Student: The target is a molluscan helicase ATP-binding domain-containing protein: MVPSKYLSKILTNWRATLKKSLFLKKTGSPCVLIITSSAIRAVELNRSIKDFLDGKCKVAKLFAKHMKVEEQKKFLSKTNCQVGIGTPGRLLLLIKQGVLQLESLVAVVLDWNWRDSKLKRLPDIPEIRKDLVLLLKDFLIETVRGSPCKLALL

The starting minibinder is: SIEGPVSLSEFLMYLEPLVEKREEEGGDEEEKEELKSILKELLIEEFKAQVPKKTYEEMKKEVEKSGSLKDAVRAAYSVLRKAERERRYNNQ

Predicted starting complex, target first:
């Protein structure tokens, strides 16, 4: 399924969620977190969801290859972002440091079914899987239990 | 393929084959055991708020004894079904 169409189905109240996020102006606290295996895939996902994203949405790019940690921390500390796209290891780091906040989340989306050039999915890559399990255990499980945040597989 | 919203317990069941498959392929045994332990903890914690304390403690004991995540999931639901049967019997 095309990622933008998928998000439209999962986030039926997105316009209300977006309006509330823009009104509250919280920094570093996205409404949707998309977790994928690589920087290249993260860029592709960002492009593919532009039709779903309102022109007012700001996307936090939370993966290692494009920005140093300090640049991401500066962006998160001053930006009212609505969507975060990143890799498990970088997300884990940014949450532990307190600059990426989870209280506004309504969905955590795992890029589960996509296969890279070696036909590996997100959970098939050992280093990624280890970080993903830690991210879930230490942070995301609590957020998902706190409804209305959904856990979803793309 | 599996897509869409999932419960935490459904998600844990989707991870189980990936852990078991890696064991057969000769990966790092310490890493595999650590991942299993973490996944067992997540399974046990999923039910902590959903069942009486006595049922939770029995479930925790049976899950911790299990050698695989698949067996841990079976053990957890076996404890739940036993507790449900006892309630139905006591309400007759």
């Amino acid at each position: 399924m095309v990622p933008s169409k998928y998000l439209s189905k999962i986030l039926t109240n997105w316009r209300a969620t977006l309006k509330k996020s823009l009104f509250l102006k919280k920094t570093g606290s996205p409404c949707v977190l998309i977790i994928t295996s690589s920087a290249i895939r993260a860029v592709e996902l960002n492009r593919s969801i532009k039709d779903f994203l309102d022109g007012k949405c700001k996307v936090a790019k939370l993966f290692a290859k494009h920005m140093k940690v300090e640049e991401q921390k500066k962006f998160l500390s001053k930006t009212n972002c609505q969507v975060g796209i990143g890799t498990p290891g970088r997300l884990l780091l940014l949450i532990k440091q307190g600059v990426l906040q989870l209280e506004s989340l309504v969905a955590v989306v795992l890029d589960w079914n996509w296969r890279d050039s070696k036909l590996k999915r997100l959970p098939d890559i050992p280093e990624i899987r280890k970080d993903l399990v830690l991210l879930l255990k230490d942070f995301l499980i609590e957020t998902v239990r706190g409804s209305p945040c959904k856990l979803a597989l793309l | 393929s599996i897509e869409g919203p999932v419960s935490l317990s459904e998600f844990l069941m989707y991870l189980e084959p990936l852990v078991e498959k890696r064991e057969e392929e000769g990966g790092d045994e310490e890493e595999k055991e650590e991942l299993k332990s973490i996944l067992k903890e997540l399974l046990i914690e999923e039910f902590k708020a959903q069942v009486p304390k006595k049922t939770y403690e029995e479930m925790k004991k049976e899950v911790e004894k299990s050698g695989s995540l698949k067996d841990a999931v079976r053990a957890a639901y076996s404890v739940l079904r036993k507790a449900e049967r006892e309630r139905r019997y006591n309400n007759q």

Where do they meet?

Tutor: All structures and outcomes here are computed, not measured. The binder's opening loop pairs backbones with target Leu151 and Leu153. Its first helix covers a hydrophobic patch around target Trp112, and its second follows target Val133, Lys137, Ile141 and Arg145.

Student: Is a gain, a loss or no change predicted from Leu8Gln?

Tutor: A loss, so the start remains the parent sequence. Leu8, in the first helix, rests against target Ile141, Val144 and Arg145. Glutamine yields no reliable pose, perhaps because its polar amide suits that greasy patch poorly.

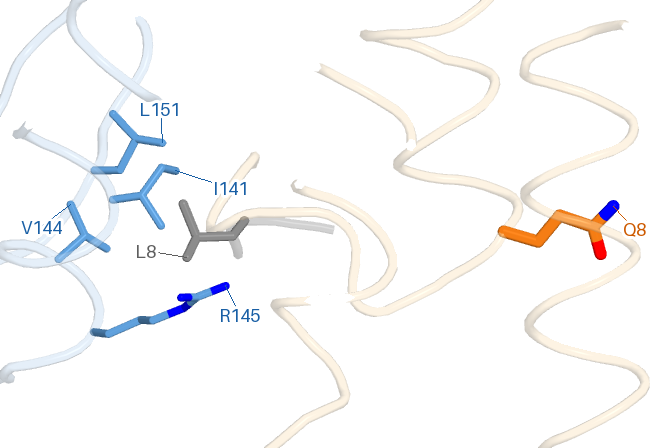
Leu8Gln overlaid on the parent pose near target Ile141, Val144 and Arg145, with the old side chain gray, the new orange and target residues blue. In every panel, a dashed line is a polar contact in that particular model; the text follows the consensus of the predictions, so the two can differ.

Student: Is Ile38Val expected to bind more tightly than the parent sequence?

Tutor: No, about as tightly, and it isn't kept. This second-helix position retains target Lys137 but loses Val133, and binder Leu39 and Leu42 also shed contacts.

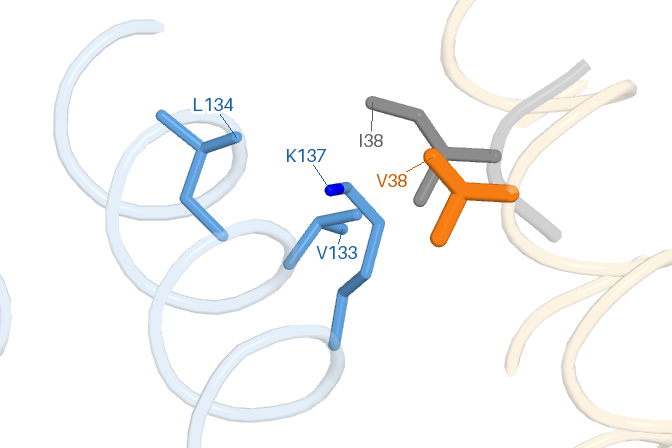
Ile38Val beside target Val133, Leu134 and Lys137.

Student: Would Ile38Ala bind better or worse?

Tutor: Better, by prediction, and it becomes the parent sequence. Alanine also keeps only target Lys137, but binder Tyr14, Leu42 and Glu45 gain target Trp112, Leu136 and Ile141, respectively. The smaller side chain may let the helices settle differently, although some contacts go, including binder Glu46's salt bridge.

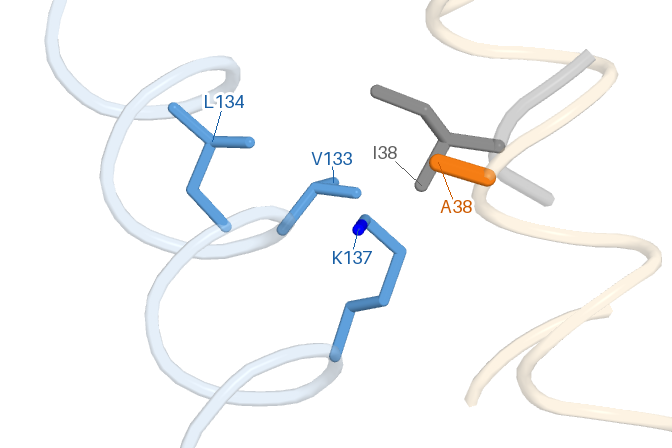
Ile38Ala beside target Val133, Leu134 and Lys137.

Student: Which way does predicted affinity move with Ile2Leu plus Leu42Phe?

Tutor: Downward, so neither stays. In the loop, Leu2 adds target Leu153, while Phe42 meets the same target residues as leucine. Binder Tyr14, Leu15 and Glu45 lose contacts, but this design cannot separate the mutations' effects.

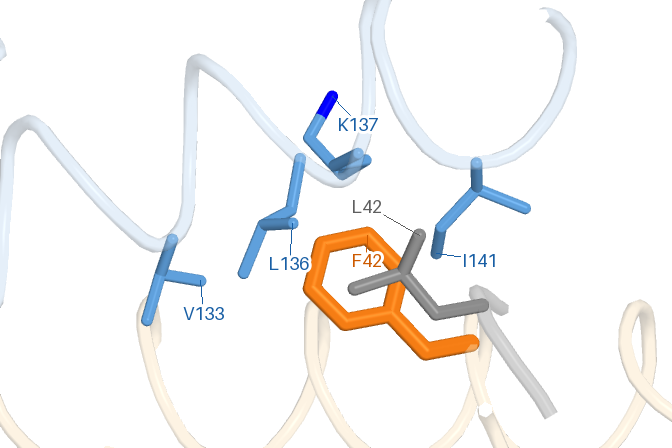
Leu42Phe among target Val133, Leu136, Lys137 and Ile141.

Student: Gain, loss or no change from Glu46Tyr?

Tutor: A large predicted loss. Glu46, in the second helix, only grazes target Arg145, yet with tyrosine the binder cannot be confidently placed. Negative charge may help there, though so faint a contact explains little.

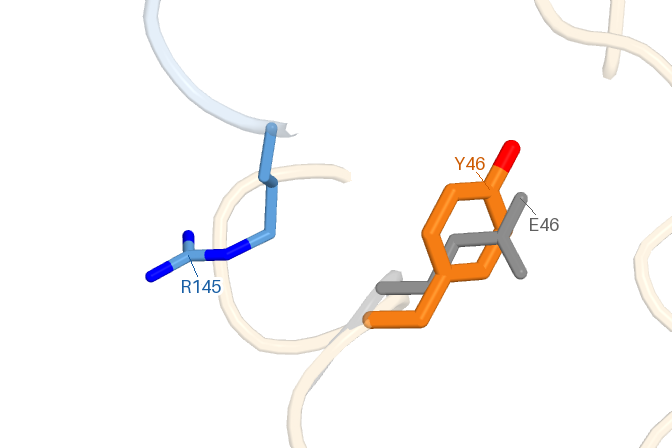
Glu46Tyr overlaid on the parent pose near target Arg145.

Student: Does Glu3Thr with Leu8Met tighten the modelled binding?

Tutor: Yes, and both join the parent sequence. Thr3, like glutamate, only brushes the target, and Met8 touches target Ile141 more lightly than leucine. Farther along, binder Lys48 and Gln50 now lean on target Arg145. Neither mutation can take the credit alone.

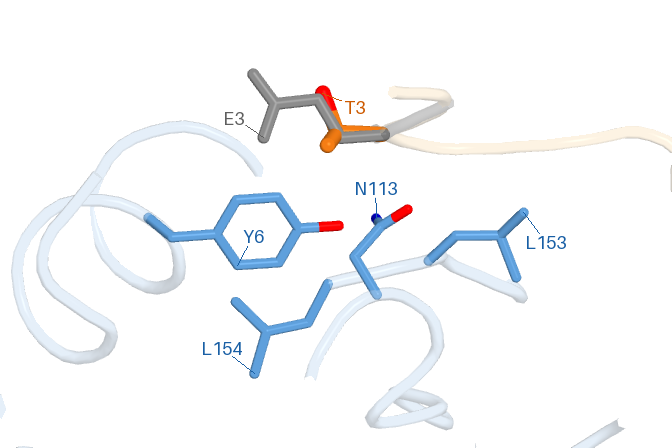
Glu3Thr near target Tyr6, Asn113, Leu153 and Leu154.

Student: Would Ile2Leu alone bind better or worse?

Tutor: Worse, in the prediction. Either residue hydrogen-bonds through its backbone to target Asn113, so the local contacts offer no explanation. The distant Lys48 and Gln50 contacts with target Arg145 disappear, which may matter.

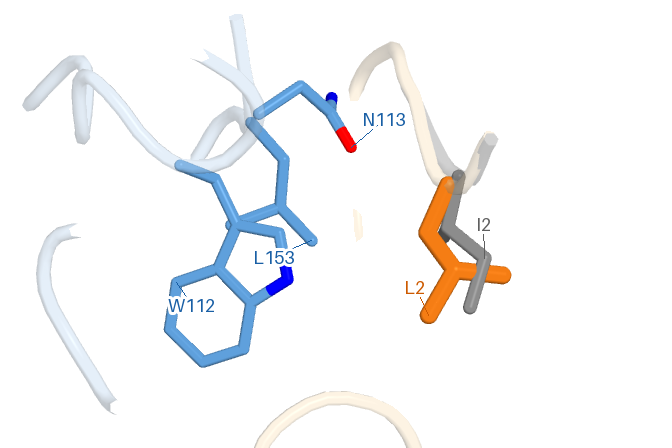
Ile2Leu near target Trp112, Asn113 and Leu153.

Student: Where does computed affinity go with Met8Asp and Leu18Tyr?

Tutor: Sharply downward. These first-helix positions lie by target Ile141 and Pro123, respectively, and the new design has no dependable pose. A charge on a hydrophobic patch, an oversized ring, or both could be responsible.

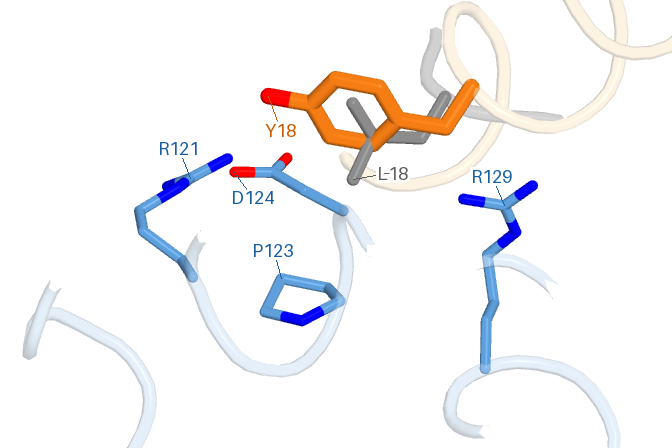
Leu18Tyr overlaid on the parent pose near target Arg121, Pro123, Asp124 and Arg129.

Student: Is Glu23Trp a gain, a loss or neither?

Tutor: A large computed loss. Glu23, in a binder loop, forms a salt bridge with target Arg129. Tryptophan instead lies against target Val133, and the pose shifts, costing binder Ala38 and Leu39 their contacts. The new packing apparently cannot repay what it displaces.

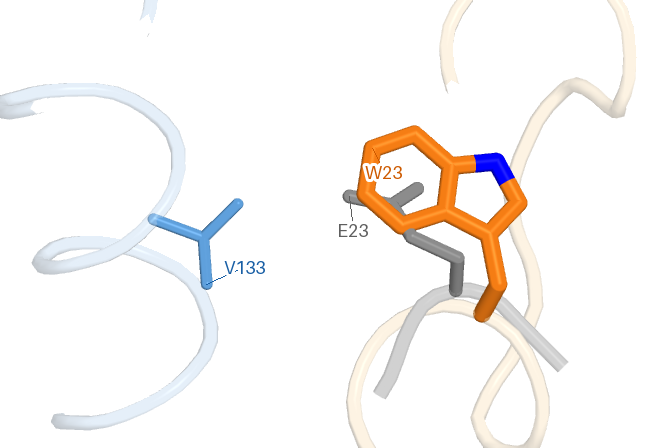
Glu23Trp by target Val133, with the old binder overlaid on the new pose.

Student: Would Leu42Tyr with Glu46Arg bind more tightly?

Tutor: No, far less tightly by prediction, and in a different pose. Position 42 leaves target Leu136, Lys137 and Ile141 for Val144 and Arg145, while binder Arg46 finds no lasting partner. Tyrosine's bulk or repulsion between arginines could each contribute.

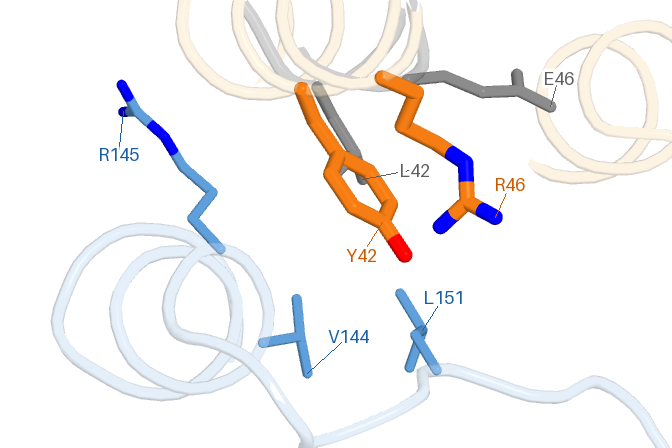
Leu42Tyr and Glu46Arg with target Val144, Arg145 and Leu151, the old binder overlaid on the new pose.

Student: Is predicted binding better or worse with Ser1Tyr?

Tutor: About the same, so serine stays. Tyrosine lies against target Asn113, which serine hardly reaches. Gains elsewhere may be offset by losses, including binder Glu41's salt bridge to target Lys137.

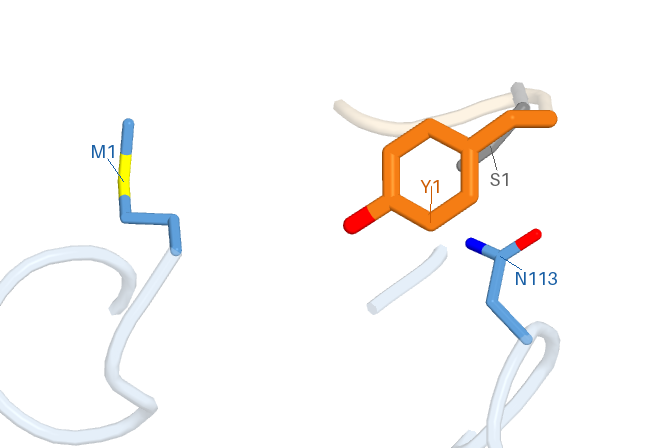
Ser1Tyr near target Met1 and Asn113.

Student: Which direction does Pro5Leu take the expected affinity?

Tutor: Steeply downward. Leucine keeps proline's contact with target Ile10 and adds Lys150, but binder Lys48 and Gln50 leave target Arg145. Proline's rigid ring may hold the opening loop in shape for backbone pairing.

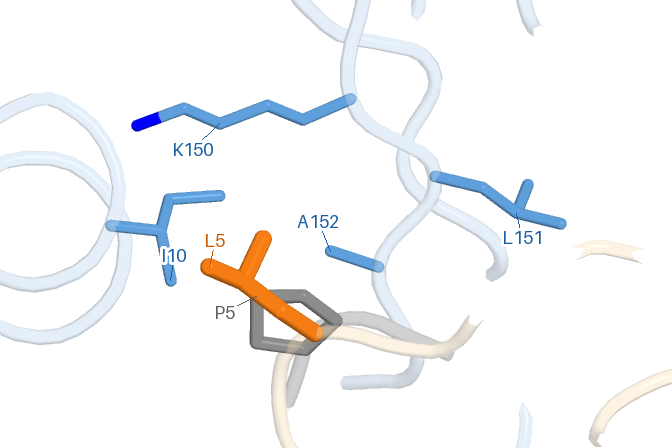
Pro5Leu near target Ile10, Lys150, Leu151 and Ala152.

Student: Gain, loss or no change from Glu45Arg?

Tutor: A predicted loss. Reversing this second-helix charge trades a salt bridge with target Arg145 for one with target Glu142. Binder Glu41 also loses its bridge to target Lys137, so an acid seems better suited to this stretch.

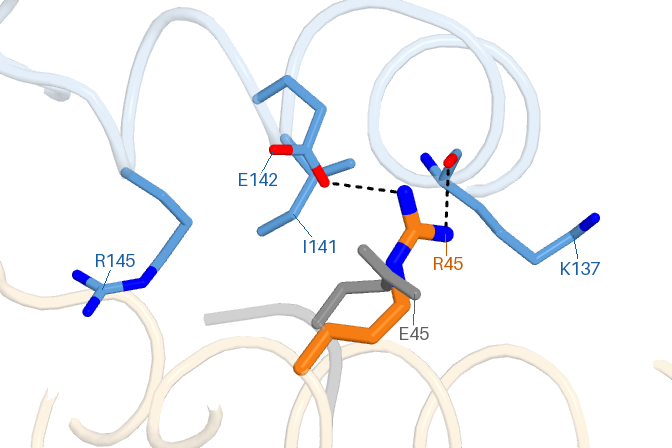
Glu45Arg among target Lys137, Ile141, Glu142 and Arg145.

Student: Is Leu35Lys modelled to bind more tightly?

Tutor: No, far less tightly. Leu35, in the second helix, covers target Val133, and lysine leaves the pose uncertain. It probably brings positive charge onto a nonpolar spot flanked by target Arg129 and Lys130.

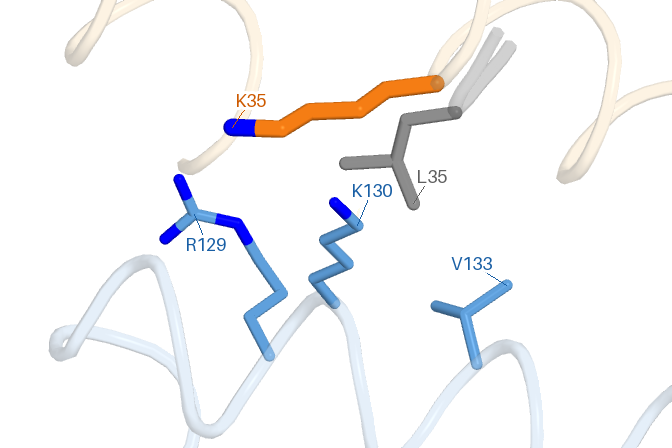
Leu35Lys near target Arg129, Lys130 and Val133.

Student: Would Pro5Phe bind better or worse?

Tutor: Worse, as computed. The ring reaches target Lys150 and Ala152 as well as Ile10, while binder Lys48 and Gln50 again lose target Arg145. As with leucine, extra contact seems a poor substitute for proline's shape.

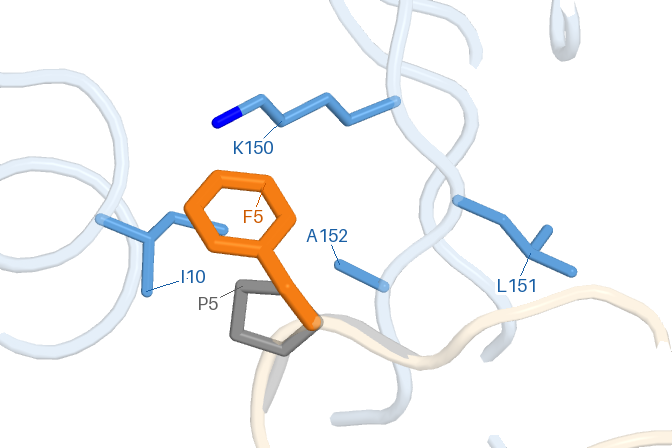
Pro5Phe near target Ile10, Lys150, Leu151 and Ala152.

Student: How does predicted affinity move with Leu39Ile?

Tutor: Downward. Both isomers touch target Val133, and binder Met8 gains packing, but Lys48 and Gln50 lose theirs. Isoleucine branches nearer the backbone, which may suit the second helix less well.

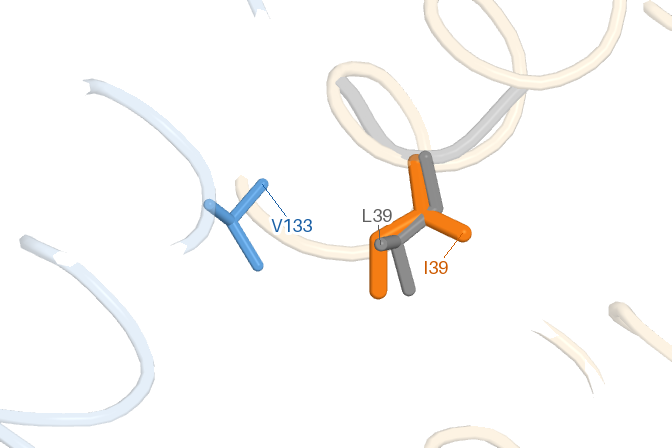
Leu39Ile beside target Val133.

Student: Does Leu42Gln bring a gain, a loss or no change?

Tutor: A large predicted loss. Glutamine keeps target Ile141 and hydrogen-bonds to Arg145, but gives up Leu136 and Lys137. Those polar bonds apparently cannot replace leucine's hydrophobic fit.

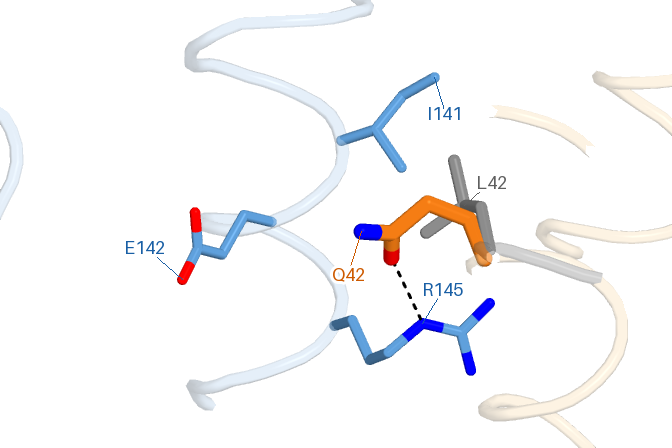
Leu42Gln near target Ile141, Glu142 and Arg145, with the old binder overlaid on the new pose.

Student: Is Phe11Leu expected to bind more tightly than the parent sequence?

Tutor: Yes, more tightly, and it is kept. This first-helix residue still sits among target Leu110, Trp112, Leu136 and Leu151. Binder Met8 and Leu35 gain packing against target Ile141 and Lys130, respectively, while Leu15 leaves target Arg129. A smaller hydrophobic side chain may seat more comfortably in this pocket.

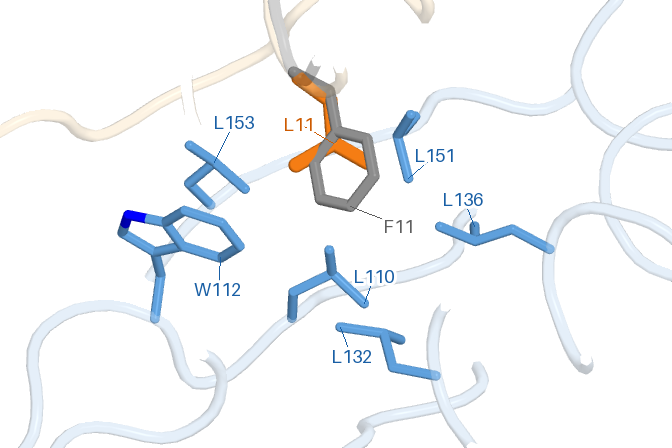
Phe11Leu among target Leu110, Trp112, Leu136 and Leu151.

Student: Which design comes out best overall?

Tutor: The one carrying Glu3Thr, Leu8Met, Phe11Leu and Ile38Ala, predicted to bind far better than the start, with a confidently modelled interface: SITGPVSMSELLMYLEPLVEKREEEGGDEEEKEELKSALKELLIEEFKAQVPKKTYEEMKKEVEKSGSLKDAVRAAYSVLRKAERERRYNNQ

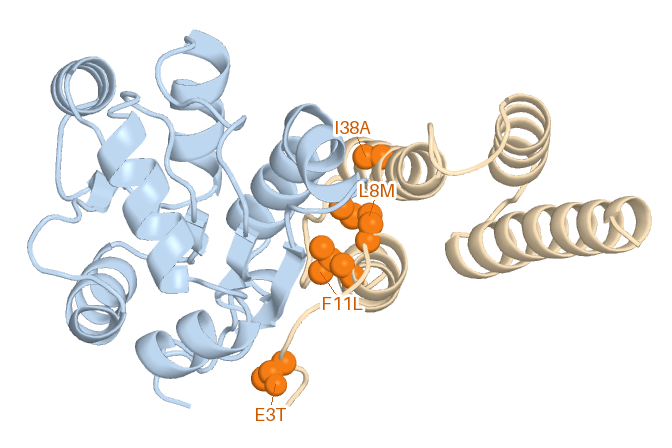
The final complex, with the target pale blue, the binder pale orange and side chains that differ from the start as orange spheres.

Student: What does this target want from a binder?

Tutor: The predictions favor an opening loop that keeps Ile2 and Pro5, with Gly4 and Val6 pairing backbones with target Leu153 and Leu151. In the first helix, they favor hydrophobic side chains: Met8 on target Ile141, Leu11, Tyr14 and Leu15 around target Trp112, and Leu18 on target Pro123.

In the second helix, they favor leucines at 35, 39 and 42 along target Val133 through Ile141, a small alanine at 38, and glutamates at 45 and 46 near target Arg145. The binder's loops add Glu23 and the Lys48 and Gln50 contacts, though that pair is never mutated directly.

They disfavor polar or charged replacements at the hydrophobic positions, trading those glutamates for aromatic or basic residues, and replacing Pro5 to reach more surface. Here, fit appears to count for more than size.